User: A histidine on a strand, right beside a loop tyrosine, marks the binding site on the bacterial regulatory protein ArsR.

The target sequence is: MVQPDKAARVFKVLSVESRVRLIELLKQRSLCVNALARSLAITPAAVSQHLRVLRDAEVVIADKQGYHVHYRINPDTLAQWARIAGSVLQADGVRERVARSLAGTDG

The starting 87-residue minibinder is: GPESEEKRRALEEIIDEIESGGNPEEALRKYVDPDSESARELMRAMREYGRAQNAMADMSEEELRRNAEELDRAYRRFYAALARALA

Folding the sequences together gives this model.
């Protein structure tokens, strides 16, 4: 079930390379801003700005404990977003429909 | 030299402990005199940066932009203090 406006929001969030890299790192383990900033070679403030976007989209969850906030992936959101992106990009039957259209005459 | 290599390994271990969610005060006791002025300065800088990170988790995008330089300065102060404590 694809809603075009929700799909557009999914792709907008994922259109920034740093956010994709953050997601890939966080799929491996929970990490703090310091570790993410070091891994991406960007500042902690820049990491925090990207994490705010991801948190508002419910892609990541903040766990406040100890000396540093740690972030982890929300796996339910990633599963939902995989279905949304997959639905937009699936091409089942497209080749056959195009072939029929090219062969047919719509006079 | 060997002393520089040992300090580098100590730095890496302390950073790893912090980033894994461990207790950085306990890790520091392995490598620095906890009563030294540099260790006390480091503990203050570490707590200050930790408070900043907790506050950031609740900030809006606008608030994060307004506070970006202050946060990055606290980060730099923390790592500078760590380097001094291990010298």
């Amino acid at each position: 079930m694809v809603q075009p406006d929700k799909a557009a929001r999914v792709f907008k969030v994922l259109s920034v390379e740093s956010r994709v890299r953050l997601i890939e790192l966080l799929k491996q383990r929970s990490l703090c801003v310091n570790a993410l900033a070091r891994s991406l070679a960007i500042t902690p403030a820049a990491v925090s700005q990207h994490l705010r976007v991801l948190r508002d989209a419910e892609v990541v969850i903040a766990d406040k404990q100890g000396y540093h906030v740690h972030y982890r992936i929300n796996p339910d959101t990633l599963a939902q977003w995989a279905r949304i992106a997959g639905s937009v990009l699936q091409a089942d039957g497209v080749r056959e429909r195009v072939a029929r259209s090219l062969a047919g005459t719509d006079g | 030299g060997p002393e520089s290599e040992e300090k580098r390994r100590a730095l890496e271990e302390i950073i790893d402990e912090i980033e894994s969610g461990g207790n950085p005060e306990e890790a520091l006791r392995k490598y620095v005199d906890p009563d030294s002025e540099s260790a006390r300065e480091l503990m203050r800088a570490m707590r200050e940066y930790g408070r900043a990170q907790n506050a950031m988790a609740d900030m809006s995008e606008e608030e994060l932009r307004r506070n970006a330089e202050e946060l990055d300065r606290a980060y730099r102060r923390f790592y500078a203090a760590l380097a001094r404590a291990l010298a």

How do they meet?

Advisor: All structures and binding effects here are computed, and none is measured. The binder's Ile18, Tyr49 and Gln53 gather around that histidine, target His68. Binder Glu19 forms a salt bridge with target Arg38, and binder helix 4 lies along target Pro44 to Arg52. Each design alters the best binder so far, the parent sequence.

User: Might the Q53L, A57P design be expected to bind more poorly?

Advisor: Yes, poorer binding is expected, and no reliable bound structure emerges. Both sit in helix 3, where Gln53 hydrogen bonds to target His68 and the Ala57 backbone to target Arg55. Leucine lacks the polar group and proline may distort the helix, so either could be responsible.

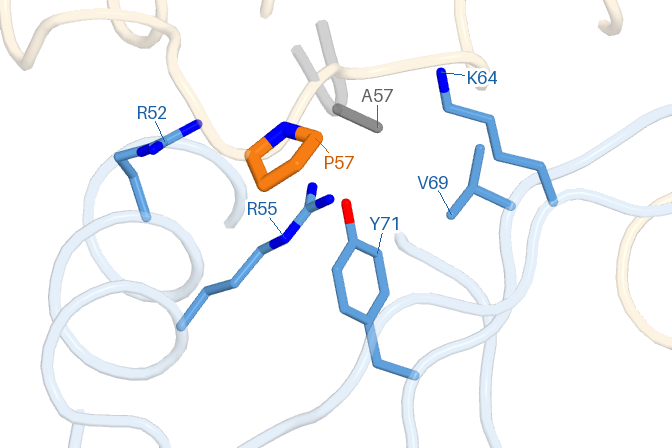
A57P is laid onto the parent's pose near target Arg55 and Val69, with the old side chain gray, the new one orange and target residues blue. Only one of the repeated predictions is pictured each time, with dashes for its possible hydrogen bonds; the text follows the consensus of the predictions, so the two can differ.

User: Is the G21S, R65H design a poorer binder than the parent sequence?

Advisor: Yes, it is predicted to be poorer, with no dependable placement. In the parent, loop residue Gly21 only grazes target His70, as Arg65 in helix 4 does target Gln49, so the contacts explain little.

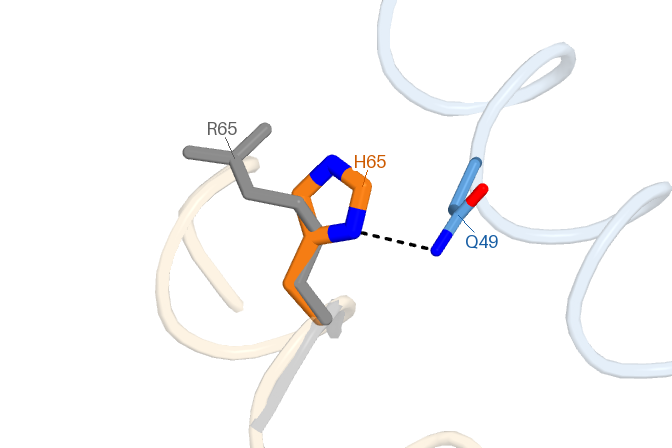
R65H is shown with target Gln49.

User: Would Y49T with A57V bind less well?

Advisor: No, it is predicted to bind better, and both helix 3 substitutions carry forward. Thr49 gives up tyrosine's contacts with target Asn34 and hydrogen bonds to target His68. Val57 keeps alanine's contacts, adding packing against target Ala62 and a backbone hydrogen bond to target Arg52. A compact polar group at one position or more nonpolar surface at the other could explain the gain.

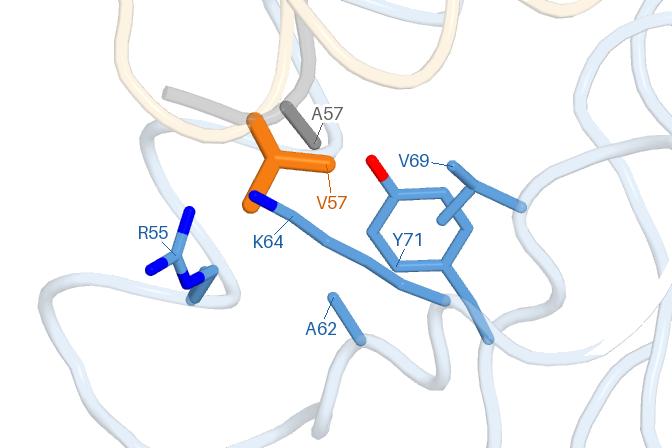
A57V is shown with target Arg55, Ala62 and Val69.

User: Might L71F be expected to bind more poorly?

Advisor: No, the prediction is better binding, and it joins the parent sequence. Leu71 in helix 4 has no steady target contact, while phenylalanine just reaches target Pro44. Binder Met56 also settles against that proline, and binder Gln53 against target Val33, so the ring may help indirectly by adjusting the fit.

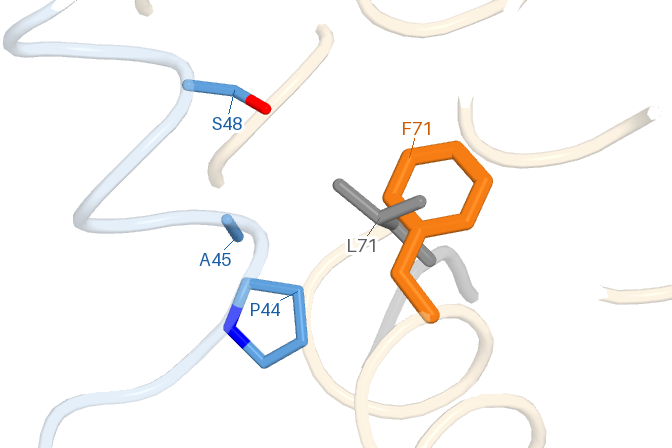
L71F is shown with target Pro44, Ala45 and Ser48.

User: Is L64M a poorer binder?

Advisor: Yes, it is computed to be poorer and is set aside. In helix 4, methionine keeps leucine's packing against target Ser48 and Gln49 and extends to Arg52. However, binder Asp58 loses its salt bridge to target Arg55 and binder Met56 leaves target Pro44, which may outweigh the added reach.

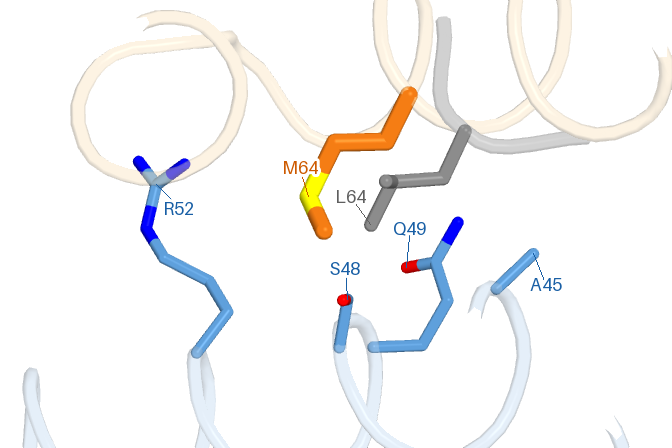
L64M is shown with target Ser48, Gln49 and Arg52.

User: Would I15M bind less well?

Advisor: Yes, far less well in the prediction. Both side chains merely brush target Arg38 from helix 1, so the local contact offers no explanation. Farther away, binder Met46 and Gln53 lose hydrogen bonds to target His68 and Asn34, respectively, suggesting a shifted fit.

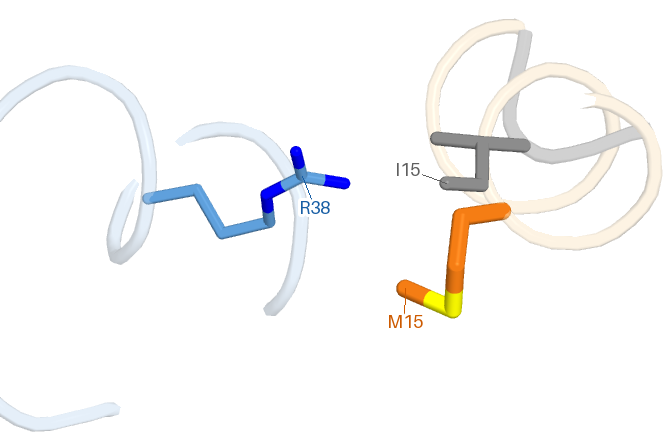
I15M is shown with target Arg38.

User: Might G21S with D58V be expected to bind more poorly?

Advisor: Yes, much poorer binding is expected, and the bound arrangement is uncertain. In the parent sequence, the Gly21 backbone hydrogen bonds to target His70, and Asp58 in helix 3 pairs with target Arg55. Valine cannot make that salt bridge and serine may reshape the loop, but their effects cannot be separated.

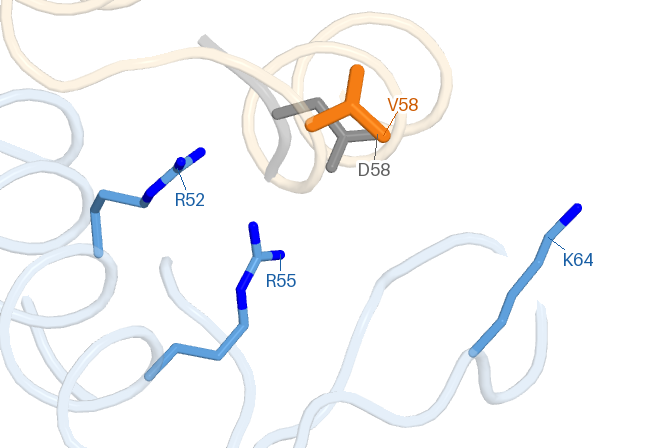
D58V is shown with target Arg52, Arg55 and Lys64.

User: Is the S38E, L64M design a poorer binder?

Advisor: Yes, it is predicted to be far poorer. Position 38 in helix 3 makes no lasting target contact as serine or glutamate. Met64 again reaches target Arg52 while binder Met56 leaves target Pro44. The contacts do not explain why the drop exceeds that of L64M alone.

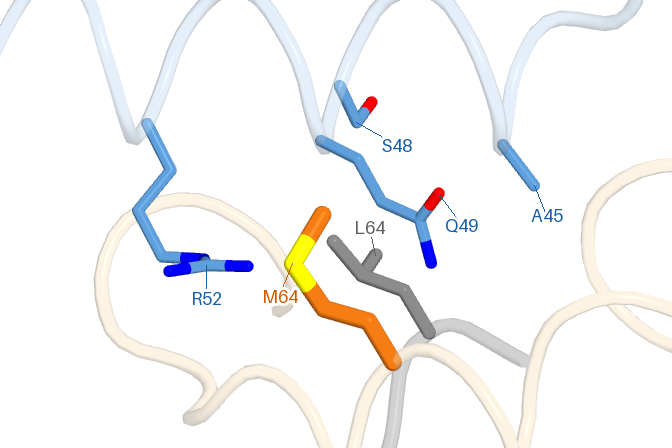
L64M is shown with target Ala45, Ser48, Gln49 and Arg52.

User: Would I15Y, V57E and S60A together bind less well?

Advisor: Yes, modelled binding is far weaker. Yet Tyr15 rests against target Arg38, Glu57 gains a salt bridge to target Arg55 and a hydrogen bond to target Tyr71, and loop position 60 still skims target Arg52. Losing valine's packing against target Lys64 and Val69 may matter more than these gains, though no substitution is isolated.

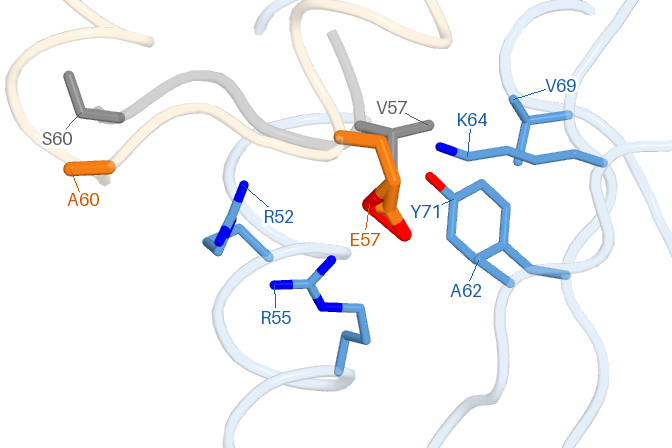
V57E and S60A are shown with target Arg52, Arg55, Val69 and Tyr71.

User: Might I15L with L64M be expected to bind more poorly?

Advisor: Yes, far poorer binding is expected. Leu15 meets target Arg38 more fully than isoleucine does, and Met64 adds target Arg52. Meanwhile binder Met56 and Glu61 lose their packing, and binder Tyr75 loses a hydrogen bond to the backbone of target Arg38, which may contribute.

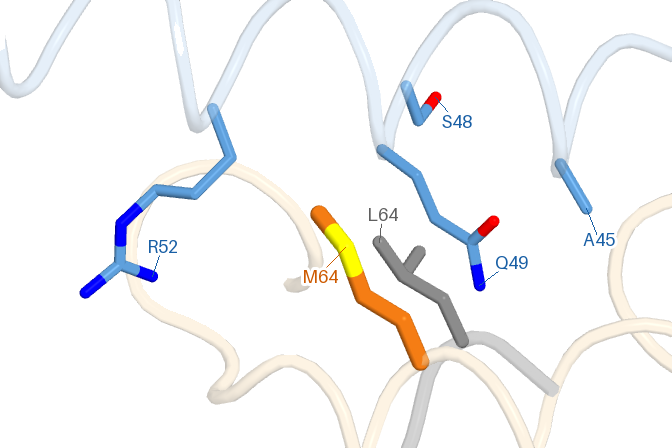
L64M is shown beside target Ser48, Gln49 and Arg52.

User: Is the Q53L, E61R design a poorer binder?

Advisor: Yes, far poorer by prediction, with no trustworthy complex. Leucine cannot reproduce the hydrogen bonds from Gln53 to target Asn34 and the Val69 backbone. E61R, in helix 4 against target Gln49, also brings positive charge toward an arginine-rich target helix. Either change could hurt.

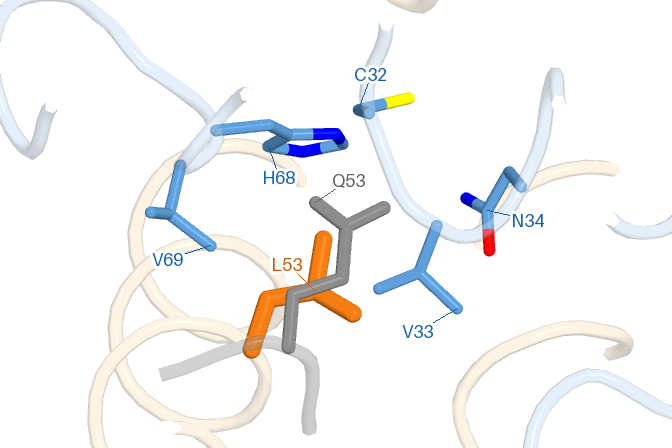
Q53L is shown with target Val33, Asn34, His68 and Val69.

User: Would E3L, Q53D and L64M together bind less well?

Advisor: No, they are predicted to bind better, and all three carry forward. Position 3 in helix 1 stays off the interface. Asp53 loses glutamine's hydrogen bonds and only lightly meets target Val33, His68 and Val69, while Met64 adds target Arg52. Binder Phe71 now packs against target Val33, and the binder's Gly50 backbone bonds to target His68. Since L64M alone fares worse, its partners seem to matter, perhaps because a shorter residue 53 lets the binder reseat.

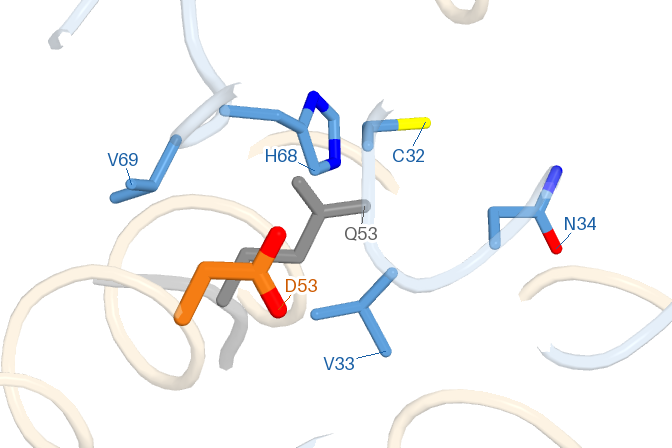
Q53D is shown with target Val33, Asn34, His68 and Val69.

User: Might N23K be expected to bind more poorly?

Advisor: No, predicted binding is similar, and the parent sequence stays. This loop residue loses its faint contact with target Tyr67. Backbone hydrogen bonds from binder Ile18 and Gly21 to target His70 also disappear, suggesting that they contribute little here.

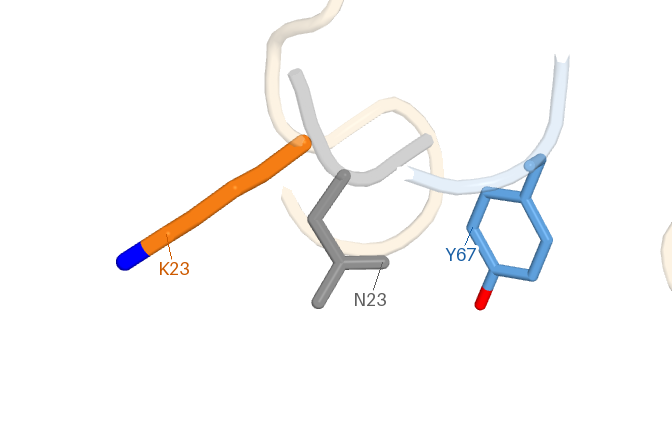
N23K is shown with target Tyr67.

User: Is the L11R, I15L design a poorer binder?

Advisor: No, it is computed to be better and becomes the parent sequence. In helix 1, Leu15 turns a glancing contact with target Arg38 into packing. Leu11 has no steady contact, whereas Arg11 lies near that same arginine, which would normally mean repulsion. I15L also appears in a far poorer design, so the contacts leave this gain largely unexplained.

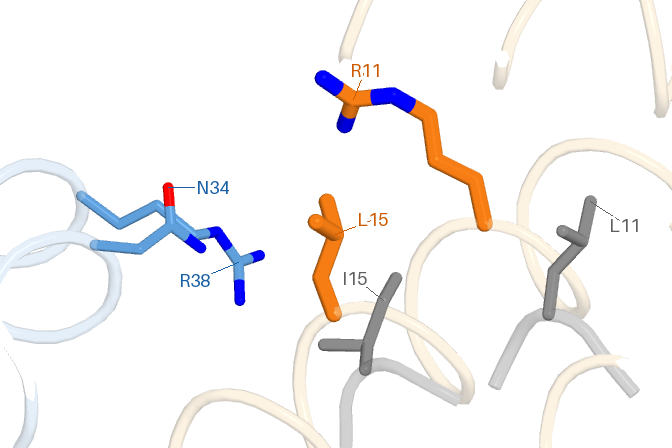
I15L and L11R are shown with target Asn34 and Arg38.

User: Would D72Q bind less well?

Advisor: Yes, much weaker binding is predicted. Asp72 in helix 4 sits against target Ala45 and hydrogen bonds to its backbone, while glutamine only brushes target Thr43 and Pro44. A short, negative side chain probably suits the start of this target helix, where backbone NH groups tend to be exposed.

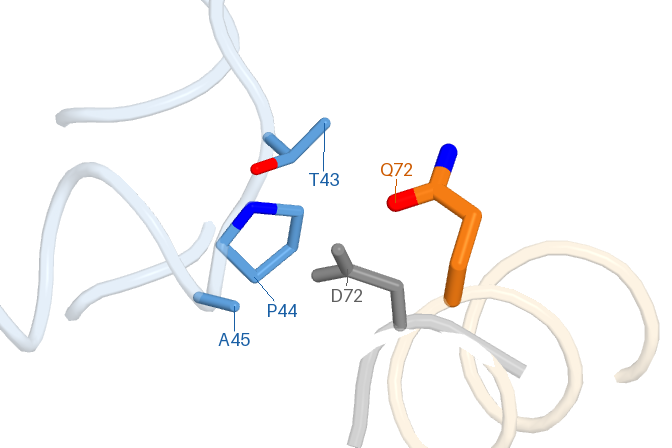
D72Q is shown with target Thr43, Pro44 and Ala45.

User: Might Y75A be expected to bind more poorly?

Advisor: Yes, poorer binding is expected. Tyr75 in helix 4 covers target Asn34 and Pro44, which alanine can hardly reach, and binder Tyr79 loses its hydrogen bond to that asparagine. The ring's broad surface appears useful here.

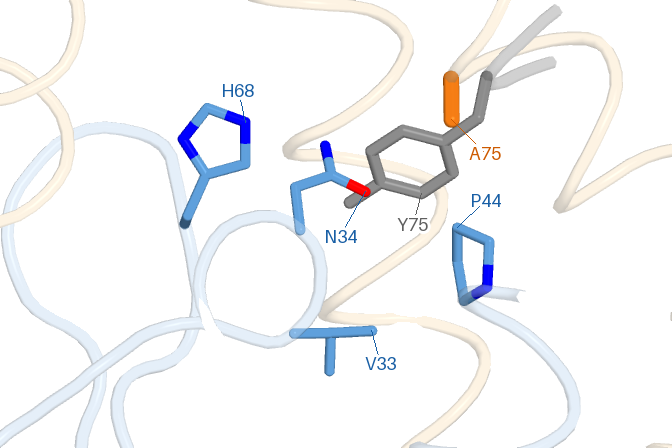
Y75A is shown with target Asn34 and Pro44.

User: Is the R47E, F71W design a poorer binder?

Advisor: Yes, it is predicted to be far poorer. Position 47 in helix 3 lies against target Tyr67 with either charge, but Trp71 loses phenylalanine's packing against target Val33, Pro44 and Ala45. Tryptophan may be too bulky for this nonpolar patch, although the charge reversal could also contribute.

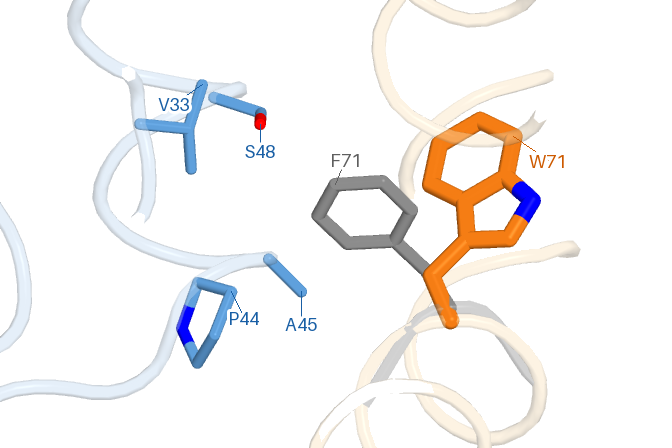
F71W is shown with target Val33, Pro44 and Ala45.

User: Would D53L bind less well?

Advisor: Yes, far less well by computation, with no reliable bound position. Although Asp53 only skims target Val33, His68 and Val69, this substitution alone causes the drop. Every design with Leu53 fares worse, suggesting that the position needs a polar side chain.

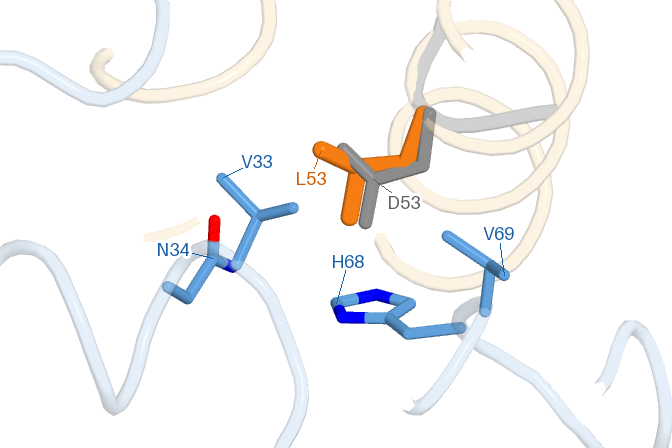
D53L is shown with target Val33, Asn34, His68 and Val69.

User: Might G21A, A68G and D72I together be expected to bind more poorly?

Advisor: Yes, far poorer binding is expected, and the placement is unresolved. Isoleucine cannot make the hydrogen bond from Asp72 to target Ala45. Gly21 lightly touches target His70, and Ala68 target Ala45 and Gln49, but replacing them might also strain the loop or loosen helix 4.

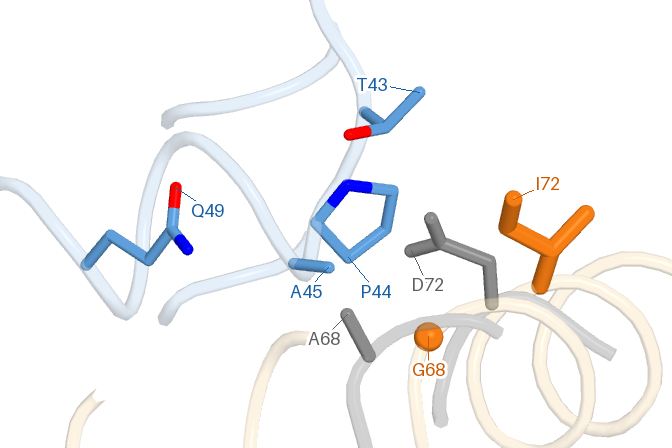
D72I and A68G are shown with target Thr43, Pro44, Ala45 and Gln49.

User: Which design is best overall, and what does this target want?

Advisor: The best carries E3L, L11R, I15L, Y49T, Q53D, A57V, L64M and L71F. It is predicted to bind far better than the start, with a confidently modelled interface.

Its sequence is: GPLSEEKRRAREEILDEIESGGNPEEALRKYVDPDSESARELMRAMRETGRADNAMVDMSEEEMRRNAEEFDRAYRRFYAALARALA

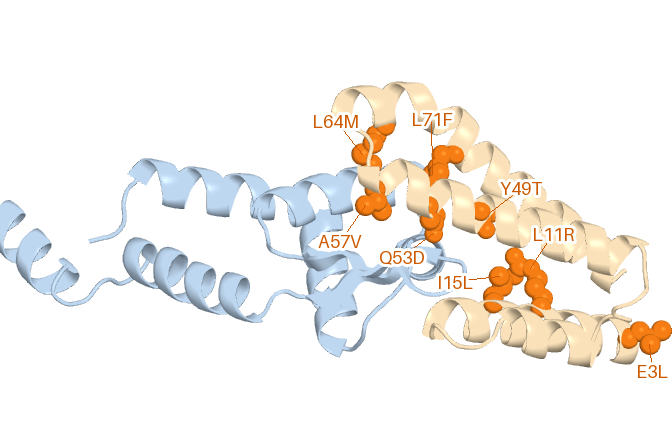
The final complex shows the target in pale blue and the binder in pale orange, with side chains that differ from the start as orange spheres.

In binder helix 4, the predictions favor phenylalanine at 71 against target Val33, Pro44 and Ala45, aspartate at 72 bonding to the target's Ala45 backbone, and tyrosine at 75 over target Asn34 and Pro44. Single substitutions support each choice.

In helix 3, they favor a polar residue at 53 and, as a pair, threonine at 49 beside target His68 and valine at 57 against target Val69. Binder Glu19 forms salt bridges with target Arg29 and Arg38, though no design tests it. Binder Leu15 and Met64 add packing but are favored only in certain combinations.

The predictions argue against binder Leu53, Gln72, Ala75 and Met15, and less directly against Trp71, Ile72, proline or glutamate at 57, and replacing Gly21. They do not reliably reward extra contacts, so each substitution needs judging by its effect on the whole interface.